The target is a DUF2384 domain-containing protein from Chitinophaga.

Target sequence: MNASPVKGKSGKEEREKSFVKKGGGDLLDSFESILGLQTIMFTEKEKIVKRGISKEQLAAIKEVFEFDYNTLSDLLAVTDRTLHLKKGKETFSMIVSDRIMALVELYSYGYAVFGDKDLFHTWMKSPNRALGGRMPLEVIETHPGLLEVRSLIRKVRKGV

Starting minibinder sequence: EQTLEELLREMIEDFGAHDSLFEFLEQRGGGTRAGRRFKRRLRRQLRALRRYYRDRIEEHARRQ

Predicted starting complex, target first:
């Protein structure tokens, strides 16, 4: 996928600046890394979770997947106060970070399978007979529910 | 080896997933280009899925 007409506007100075930025922060802080997360190795995801996802990484995730903080509070099982008290590079616990990672994986996968973010968001908010008449967004508030919604998406991705 | 009960359960879940998605697309998602594209893919998948499970059920019966 060539997402950009990045063109050979090469010859740009400052190329060595790209060498300085390094570390787990590079993942989960850009649209490309967030949207592509479902395709990277589990060992990289595990490192991110063990280090802890930062508030600024969560803010980028919120922007990419168009969450509001009330939705995130419900999905992460933390209070709005806890979410807002974290600042900048402060990290969430490993348990909360693991939950954030699961949400990123699900949404990046959903965006890819549905081919359109607005279509996927509408589906996440629509009652679904395969989920007992509940919305997927409601169902993923628990880990078993998140696994079930992921399984549902996988089934309609493959066909056979 | 997969039992007939397991195969039928798998089939019901696959068709249920596809049916629920198709219902969504008919009721809420079918008015956009993305929705129409996804619906076309889903129709193809449903046809293939019917054939796939027919073949697997017949193969299972042959092994009895």
């Amino acid at each position: 996928m060539n997402a950009s007409p990045v063109k050979g506007k090469s010859g740009k100075e400052e190329r060595e600046k790209s060498f300085v930025k390094k570390g787990g922060g590079d993942l989960l802080d850009s649209f490309e890394s967030i949207l592509g997360l479902q395709t990277i190795m589990f060992t990289e995801k595990e490192k991110i979770v063990k280090r802890g996802i930062s508030k600024e990484q969560l803010a980028a995730i919120k922007e990419v997947f168009e969450f509001d903080y009330n939705t995130l509070s419900d999905l992460l099982a933390v209070t709005d106060r806890t979410l807002h008290l974290k600042k900048g590079k402060e990290t969430f616990s490993m348990i909360v970070s693991d939950r954030i990672m699961a949400l990123v994986e699900l949404y990046s996968y959903g965006y890819a399978v549905f081919g359109d973010k607005d279509l996927f968001h509408t589906w996440m908010k629509s009652p679904n007979r395969a989920l007992g008449g509940r919305m997927p967004l409601e169902v993923i508030e628990t880990h078993p529910g998140l696994l079930e919604v992921r399984s549902l998406i996988r089934k309609v991705r493959k066909g056979v | 080896e997969q039992t007939l009960e397991e195969l039928l359960r798998e089939m019901i879940e696959d068709f249920g997933a596809h049916d629920s998605l198709f219902e969504f697309l008919e009721q809420r998602g079918g008015g956009t280009r993305a929705g129409r594209r996804f619906k076309r893919r889903l129709r193809r998948q449903l046809r293939a899925l019917r054939r796939y499970y027919r073949d697997r059920i017949e193969e299972h019966a042959r092994r009895q």

The structures and binding effects described here, however plausible, are computed rather than measured.

## Variant 1

Statement: the binder replacements D14->W + H18->W + Q45->N would impair recognition of the target. True?

Prediction: Not true; recognition stays about steady, and the starting design remains the parent sequence. Binder W14 lies against target K155 and K158, W18 trades target V156 for K155, K158 and G159, and N45 moves a backbone hydrogen bond from target V156 to G159. The binder shifts, and its L21 leaves target F114 and W123, so gains and losses may cancel.

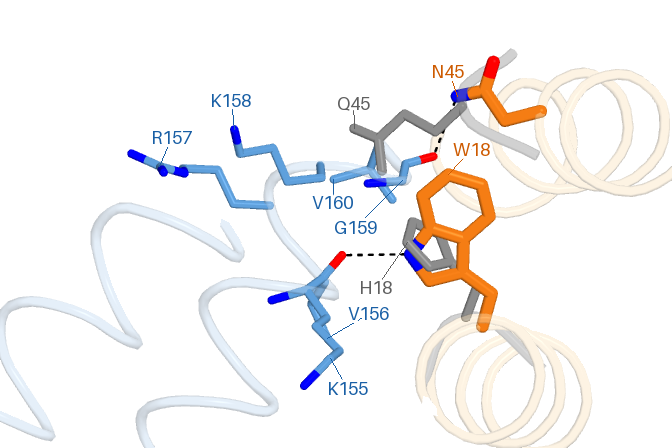
H18->W + Q45->N near target K155 through V160, with old side chains gray, new ones orange and target residues blue. Dashes in these pictures mark polar contacts in a single prediction; a bond that most other predictions lack is treated as absent in the text.

## Variant 2

Does G16->L + G29->A + L49->G leave binding unchanged?

Prediction: No, binding goes down sharply. Neither L16 nor A29 gains a firm hold on the target, and glycine removes the side chain that rests on target V160. Binder H18 moves from target V156 to G159 and V160, while L21 loses target W123. This disturbed packing may explain the drop, but no single replacement can be blamed.

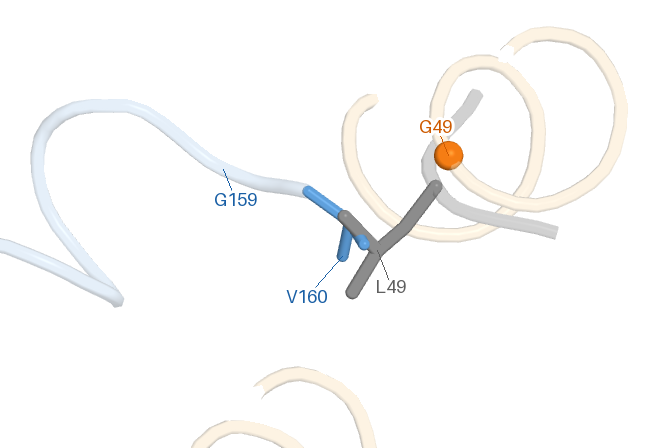
L49->G beside target G159 and V160.

## Variant 3

Would one anticipate the D14->E + A17->V + A34->S variant to bind less well than the parent sequence?

Prediction: Yes, much weaker binding is anticipated. Binder E14 sits more fully against target K155, V17 adds target L152, and S34 gains a hydrogen bond to target D116. Binder F38 picks up target V156 as H18 loses it. These mostly added contacts do not explain the decline.

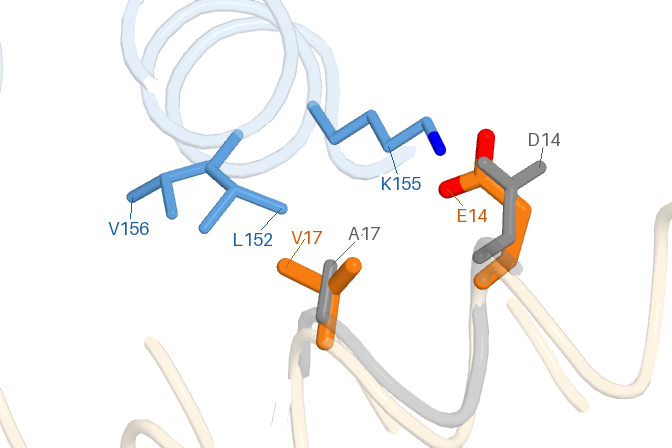
D14->E + A17->V with target L152, K155 and V156.

## Variant 4

After H18->Y + S20->Y + Q45->F, does the binder bind the target more or less avidly?

Prediction: Far less avidly, it seems. In the parent sequence, H18 and Q45 meet target V156, and S20 hydrogen-bonds to target N128. The variant cannot be placed reliably on the target. Three large aromatic rings may crowd sites that suit smaller polar groups.

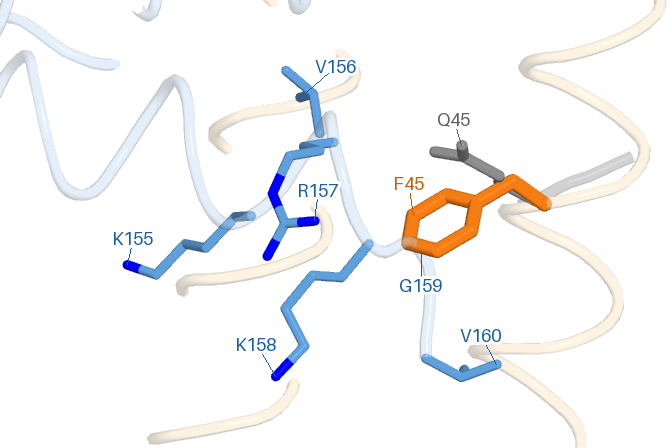
Q45->F overlaid on the parent pose, near target K155 through V160.

## Variant 5

With R28->K + R41->N, is binding to the target tightened or loosened?

Prediction: Loosened, by the look of it. Binder K28 keeps the positive charge but exchanges a hydrogen bond to target S126 for contact with T122. The shorter N41 gives up the bond to the target V113 backbone. Arginine's reach and multiple hydrogen-bond donors probably matter at one or both positions.

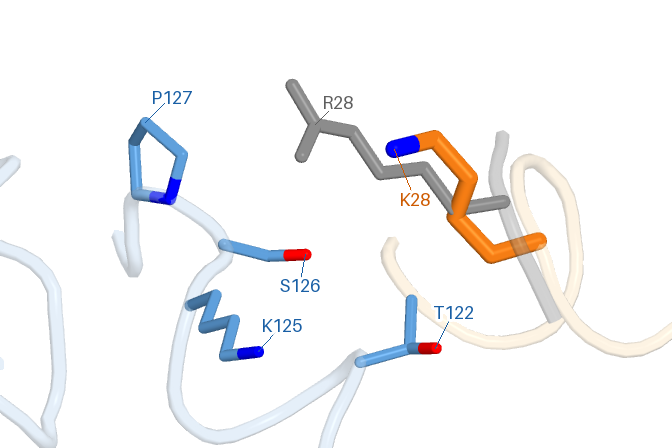
R28->K among target T122, K125 and S126.

## Variant 6

Statement: F24->Y + R37->H + R41->E would impair recognition of the target. True?

Prediction: True, recognition would be severely impaired. Binder F24 ordinarily nestles among target L119, T122, W123 and S126, while R41 bonds to the target V113 backbone and R37 has no lasting partner. No dependable bound structure emerges. Tyrosine's hydroxyl may fit poorly, and glutamate cannot donate arginine's hydrogen bond.

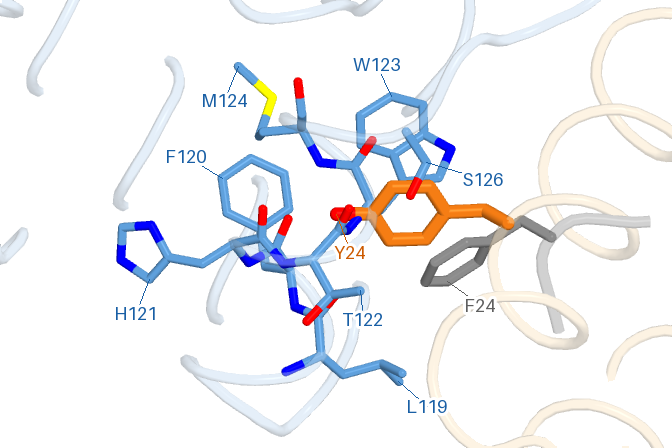
F24->Y superimposed on the parent pose, with target L119, T122, W123 and S126.

## Variant 7

Does S20->E + F24->V leave binding unchanged?

Prediction: No, binding falls steeply. The variant's position on the target is uncertain. Valine is probably too short to cover the surface around target L119 and W123 as F24 does, and glutamate brings bulk and charge where binder S20 bonds to target N128.

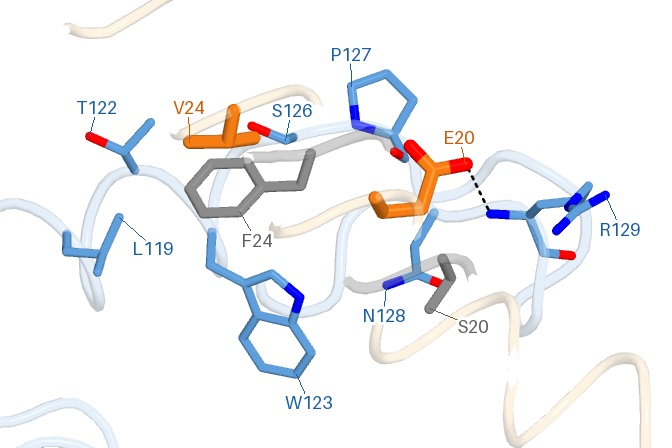
S20->E + F24->V near target L119, W123, N128 and R129.

## Variant 8

Would one anticipate the S20->D + F24->P + G29->A variant to bind less well than the parent sequence?

Prediction: Yes, far weaker binding is anticipated. The new contacts cannot be assigned with confidence. Proline removes the ring that meets target W123 and may distort the binder's first helix. Aspartate could also upset the bond to target N128, whereas binder G29 only grazes target L119 to begin with.

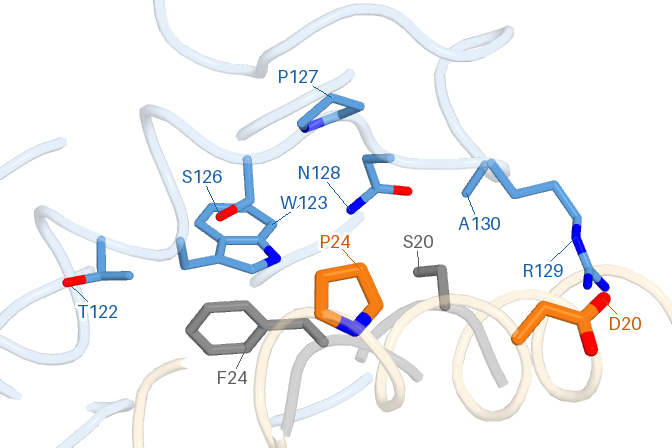
S20->D + F24->P laid over the parent pose, near target W123, S126 and N128.

## Variant 9

After D14->F + A48->E, does the binder bind the target more or less avidly?

Prediction: More avidly, it seems, and this variant becomes the parent sequence. Where binder D14 only brushes target K155, F14 rests against both K155 and G159. Binder E48 loses alanine's faint contact with target V160. An aromatic ring suits the hydrocarbon stem of a lysine, making F14 the likelier contributor, although the two replacements are not tested apart.

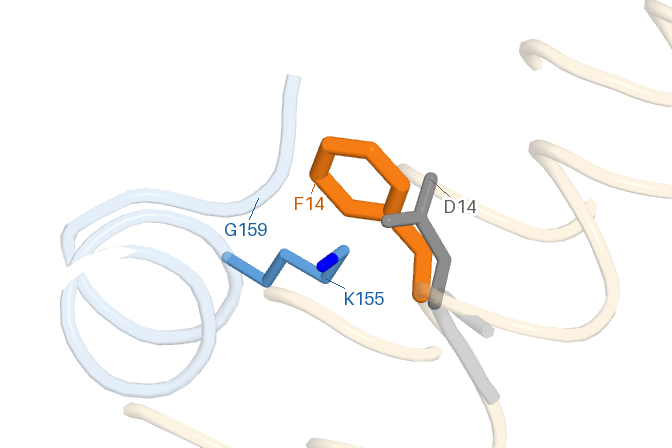
D14->F next to target K155 and G159.

## Variant 10

With S20->T + L49->G, is binding to the target tightened or loosened?

Prediction: Greatly loosened, by the look of it. Binder T20 turns serine's glancing contacts with target R129 and A130 into packing. However, G49 surrenders leucine's hold on target G159 and V160, while binder F14 loses target K155 and Q45 loses target K158. Losses along the target's C-terminal stretch plausibly outweigh the gain.

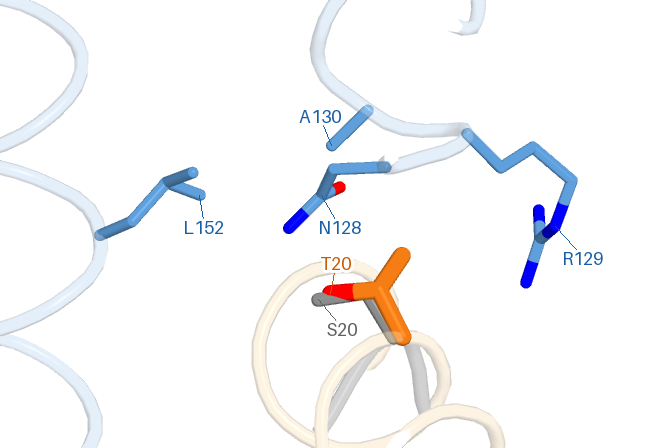
S20->T with target N128, R129, A130 and L152.

## Variant 11

Statement: E13->D + F24->L + F38->V would impair recognition of the target. True?

Prediction: True, recognition would suffer badly. No trustworthy complex is found. In the parent sequence, F24 covers target L119 and W123, and F38 covers target F114 and L119, so shrinking both probably leaves this hydrophobic patch underfilled. Binder E13, which only skims target K155, has less to lose.

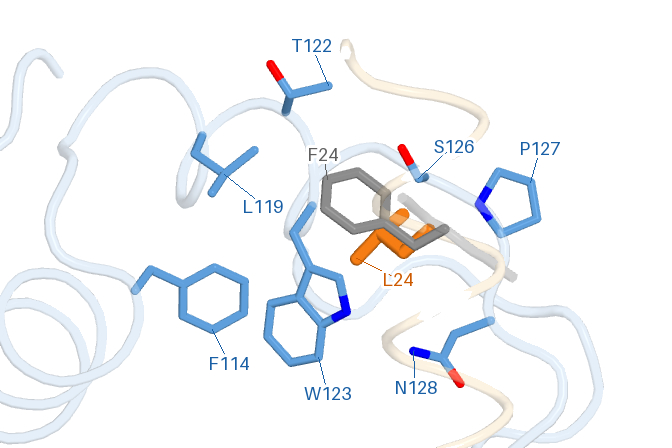
F24->L overlaid on the parent pose, among target F114, L119, T122 and W123.

## Variant 12

Does R28->L + R41->F leave binding unchanged?

Prediction: No, binding goes down a great deal. Binder R28 lightly meets target T122 and S126 in the parent sequence, and R41 bonds to the target V113 backbone. The variant has no well-defined placement. Its nonpolar side chains cannot donate hydrogen bonds and may be poor partners for these polar groups.

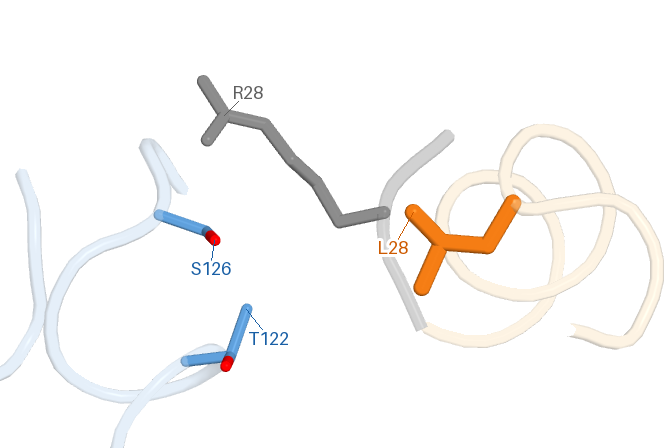
R28->L superimposed on the parent pose, beside target T122 and S126.

## Variant 13

Would one anticipate the G16->L + S20->T + L21->M variant to bind less well than the parent sequence?

Prediction: No; one would anticipate better binding, and this variant becomes the parent sequence. Binder L16 reaches target A130, which glycine does not, T20 settles against target R129 and A130, and M21 keeps leucine's contacts with target F114, W123 and V156. Binder D19 gains a salt bridge to target R129, and R28 a hydrogen bond to the target K125 backbone.

Fuller coverage of the target loop at R129 and A130 may be the reason. Yet G16->L and S20->T each appear earlier in a poorer variant, both times with L49->G, so any benefit seems to depend on the accompanying residues.

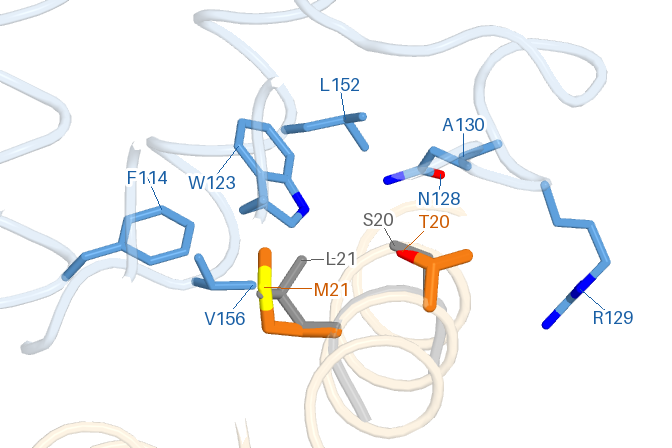
S20->T + L21->M with target F114, W123, R129, A130 and V156.

## Variant 14

After L42->I + L49->G, does the binder bind the target more or less avidly?

Prediction: Apparently neither; binding looks about the same, and the parent sequence is kept. Binder I42 firms up a marginal contact with target V156, while G49 nearly lets go of target V160. Unlike earlier variants with L49->G, this one holds up, perhaps because the revised first helix makes L49 less necessary.

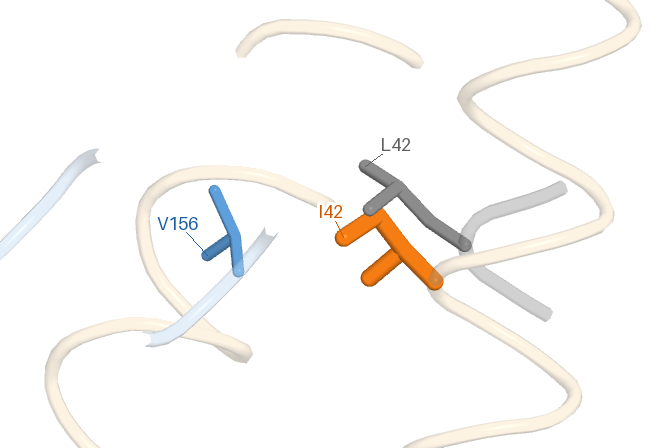
L42->I beside target V156.

## Variant 15

With R41->D + L49->Q, is binding to the target tightened or loosened?

Prediction: Loosened, it appears. Binder D41 loses arginine's hydrogen bonds to the backbone of target V113 and V156, along with its contact with K158. Binder Q49 scarcely reaches target V160. Since this parent sequence tolerates the loss of L49 in variant 14, suspicion falls on aspartate, which is short and cannot donate to backbone carbonyls.

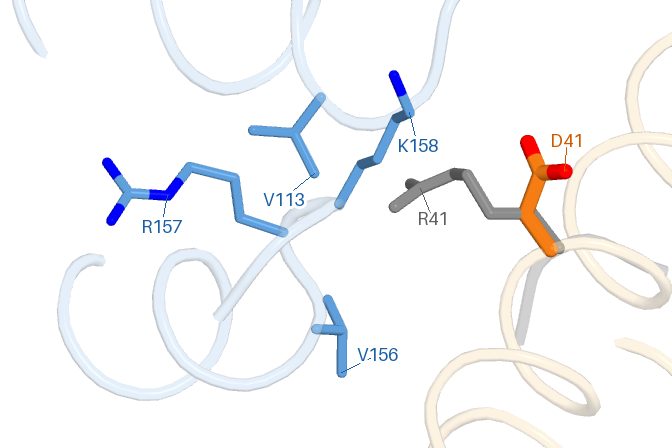
R41->D with target V113, V156, R157 and K158.

## Variant 16

Statement: E58->A + H60->A would impair recognition of the target. True?

Prediction: Not true; recognition stays roughly steady, and the replacements are not carried forward. Both positions lie near the end of the binder's second helix and have no persistent target contact before or after, which probably explains the tolerance.

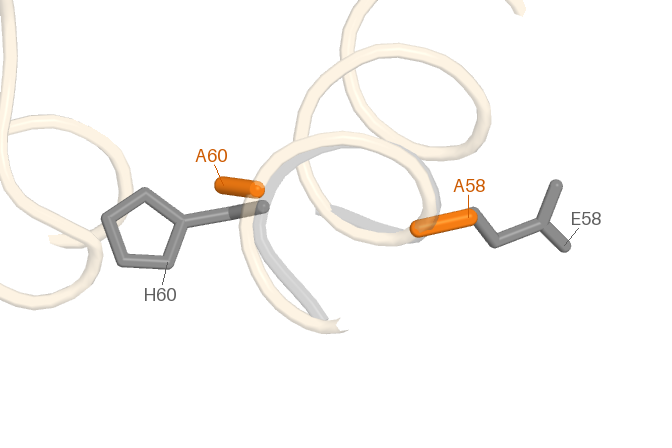
E58->A + H60->A, with no target residue close enough to draw.

## Variant 17

Does K39->L + L49->G leave binding unchanged?

Prediction: Yes, essentially unchanged, so the parent sequence stands. Binder position 39 does not engage the target as either residue, and G49 again gives up most contact with target V160. Binder D19 loses its salt bridge to target R129, but new packing, such as binder L25 against target L119, may compensate.

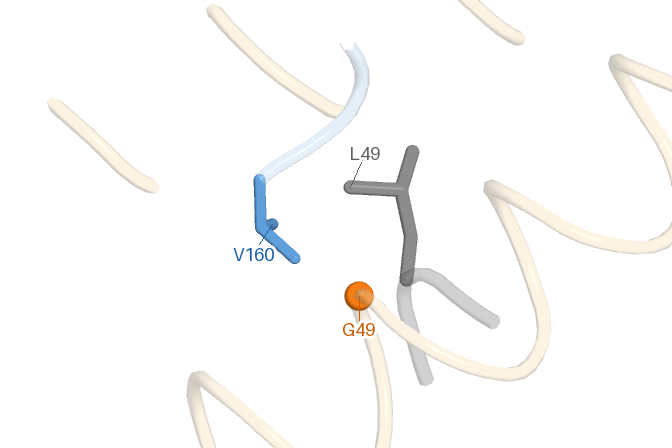
L49->G next to target V160.

## Variant 18

Would one anticipate the H18->L + F24->Y variant to bind less well than the parent sequence?

Prediction: Yes, much weaker binding is anticipated. The parent sequence sets H18 against target V156 and F24 against target L119, T122, W123 and S126, whereas the variant finds no convincing orientation. As in variant 6, the site may not accommodate tyrosine's hydroxyl, though H18->L could share the blame.

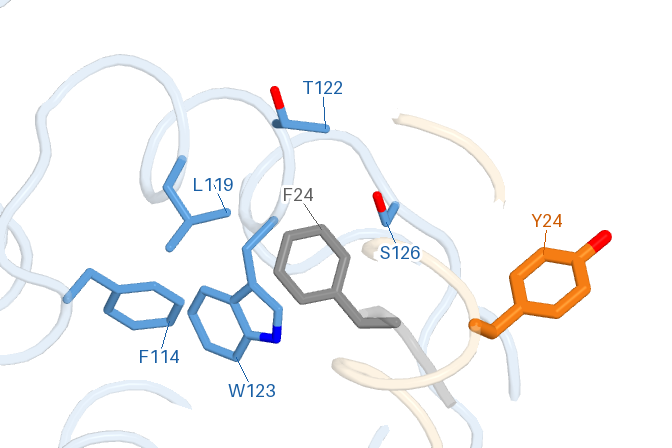
F24->Y laid over the parent pose, among target L119, T122, W123 and S126.

## What this target wants

The best design overall is variant 13, which carries D14->F + G16->L + S20->T + L21->M + A48->E. It is predicted to bind better than the start, with a confidently modelled interface.

Final sequence: EQTLEELLREMIEFFLAHDTMFEFLEQRGGGTRAGRRFKRRLRRQLRELRRYYRDRIEEHARRQ

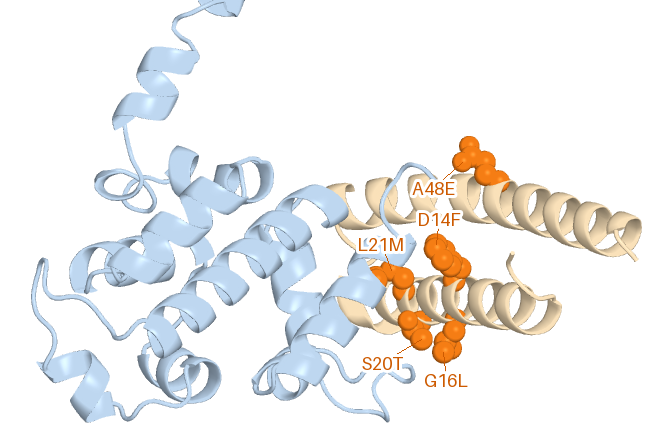
The final complex, with the target pale blue, the binder pale orange and side chains that differ from the start as orange spheres.

The predictions favor a hydrophobic center in which binder M21, F24 and F38 cover target F114, L119, W123 and V156. Around it, they favor an aromatic F14 against target K155, and nonpolar L16 with compact T20 at the target's R129 and A130 loop, where acidic binder D19 and E23 pair with R129. Long hydrogen-bond donors suit the edges: binder R28 for target K125 and S126, and R41 for the backbone of target V113 and V156.

The predictions argue against replacing binder F24, R28 or R41, since every variant that does so fares worse, although always with other replacements present. They also disfavor putting large aromatic rings at binder positions 18, 20 and 45 together. Binder L49 looks dispensable only once L16, T20 and M21 are in place, while positions 39, 58 and 60 appear to tolerate change.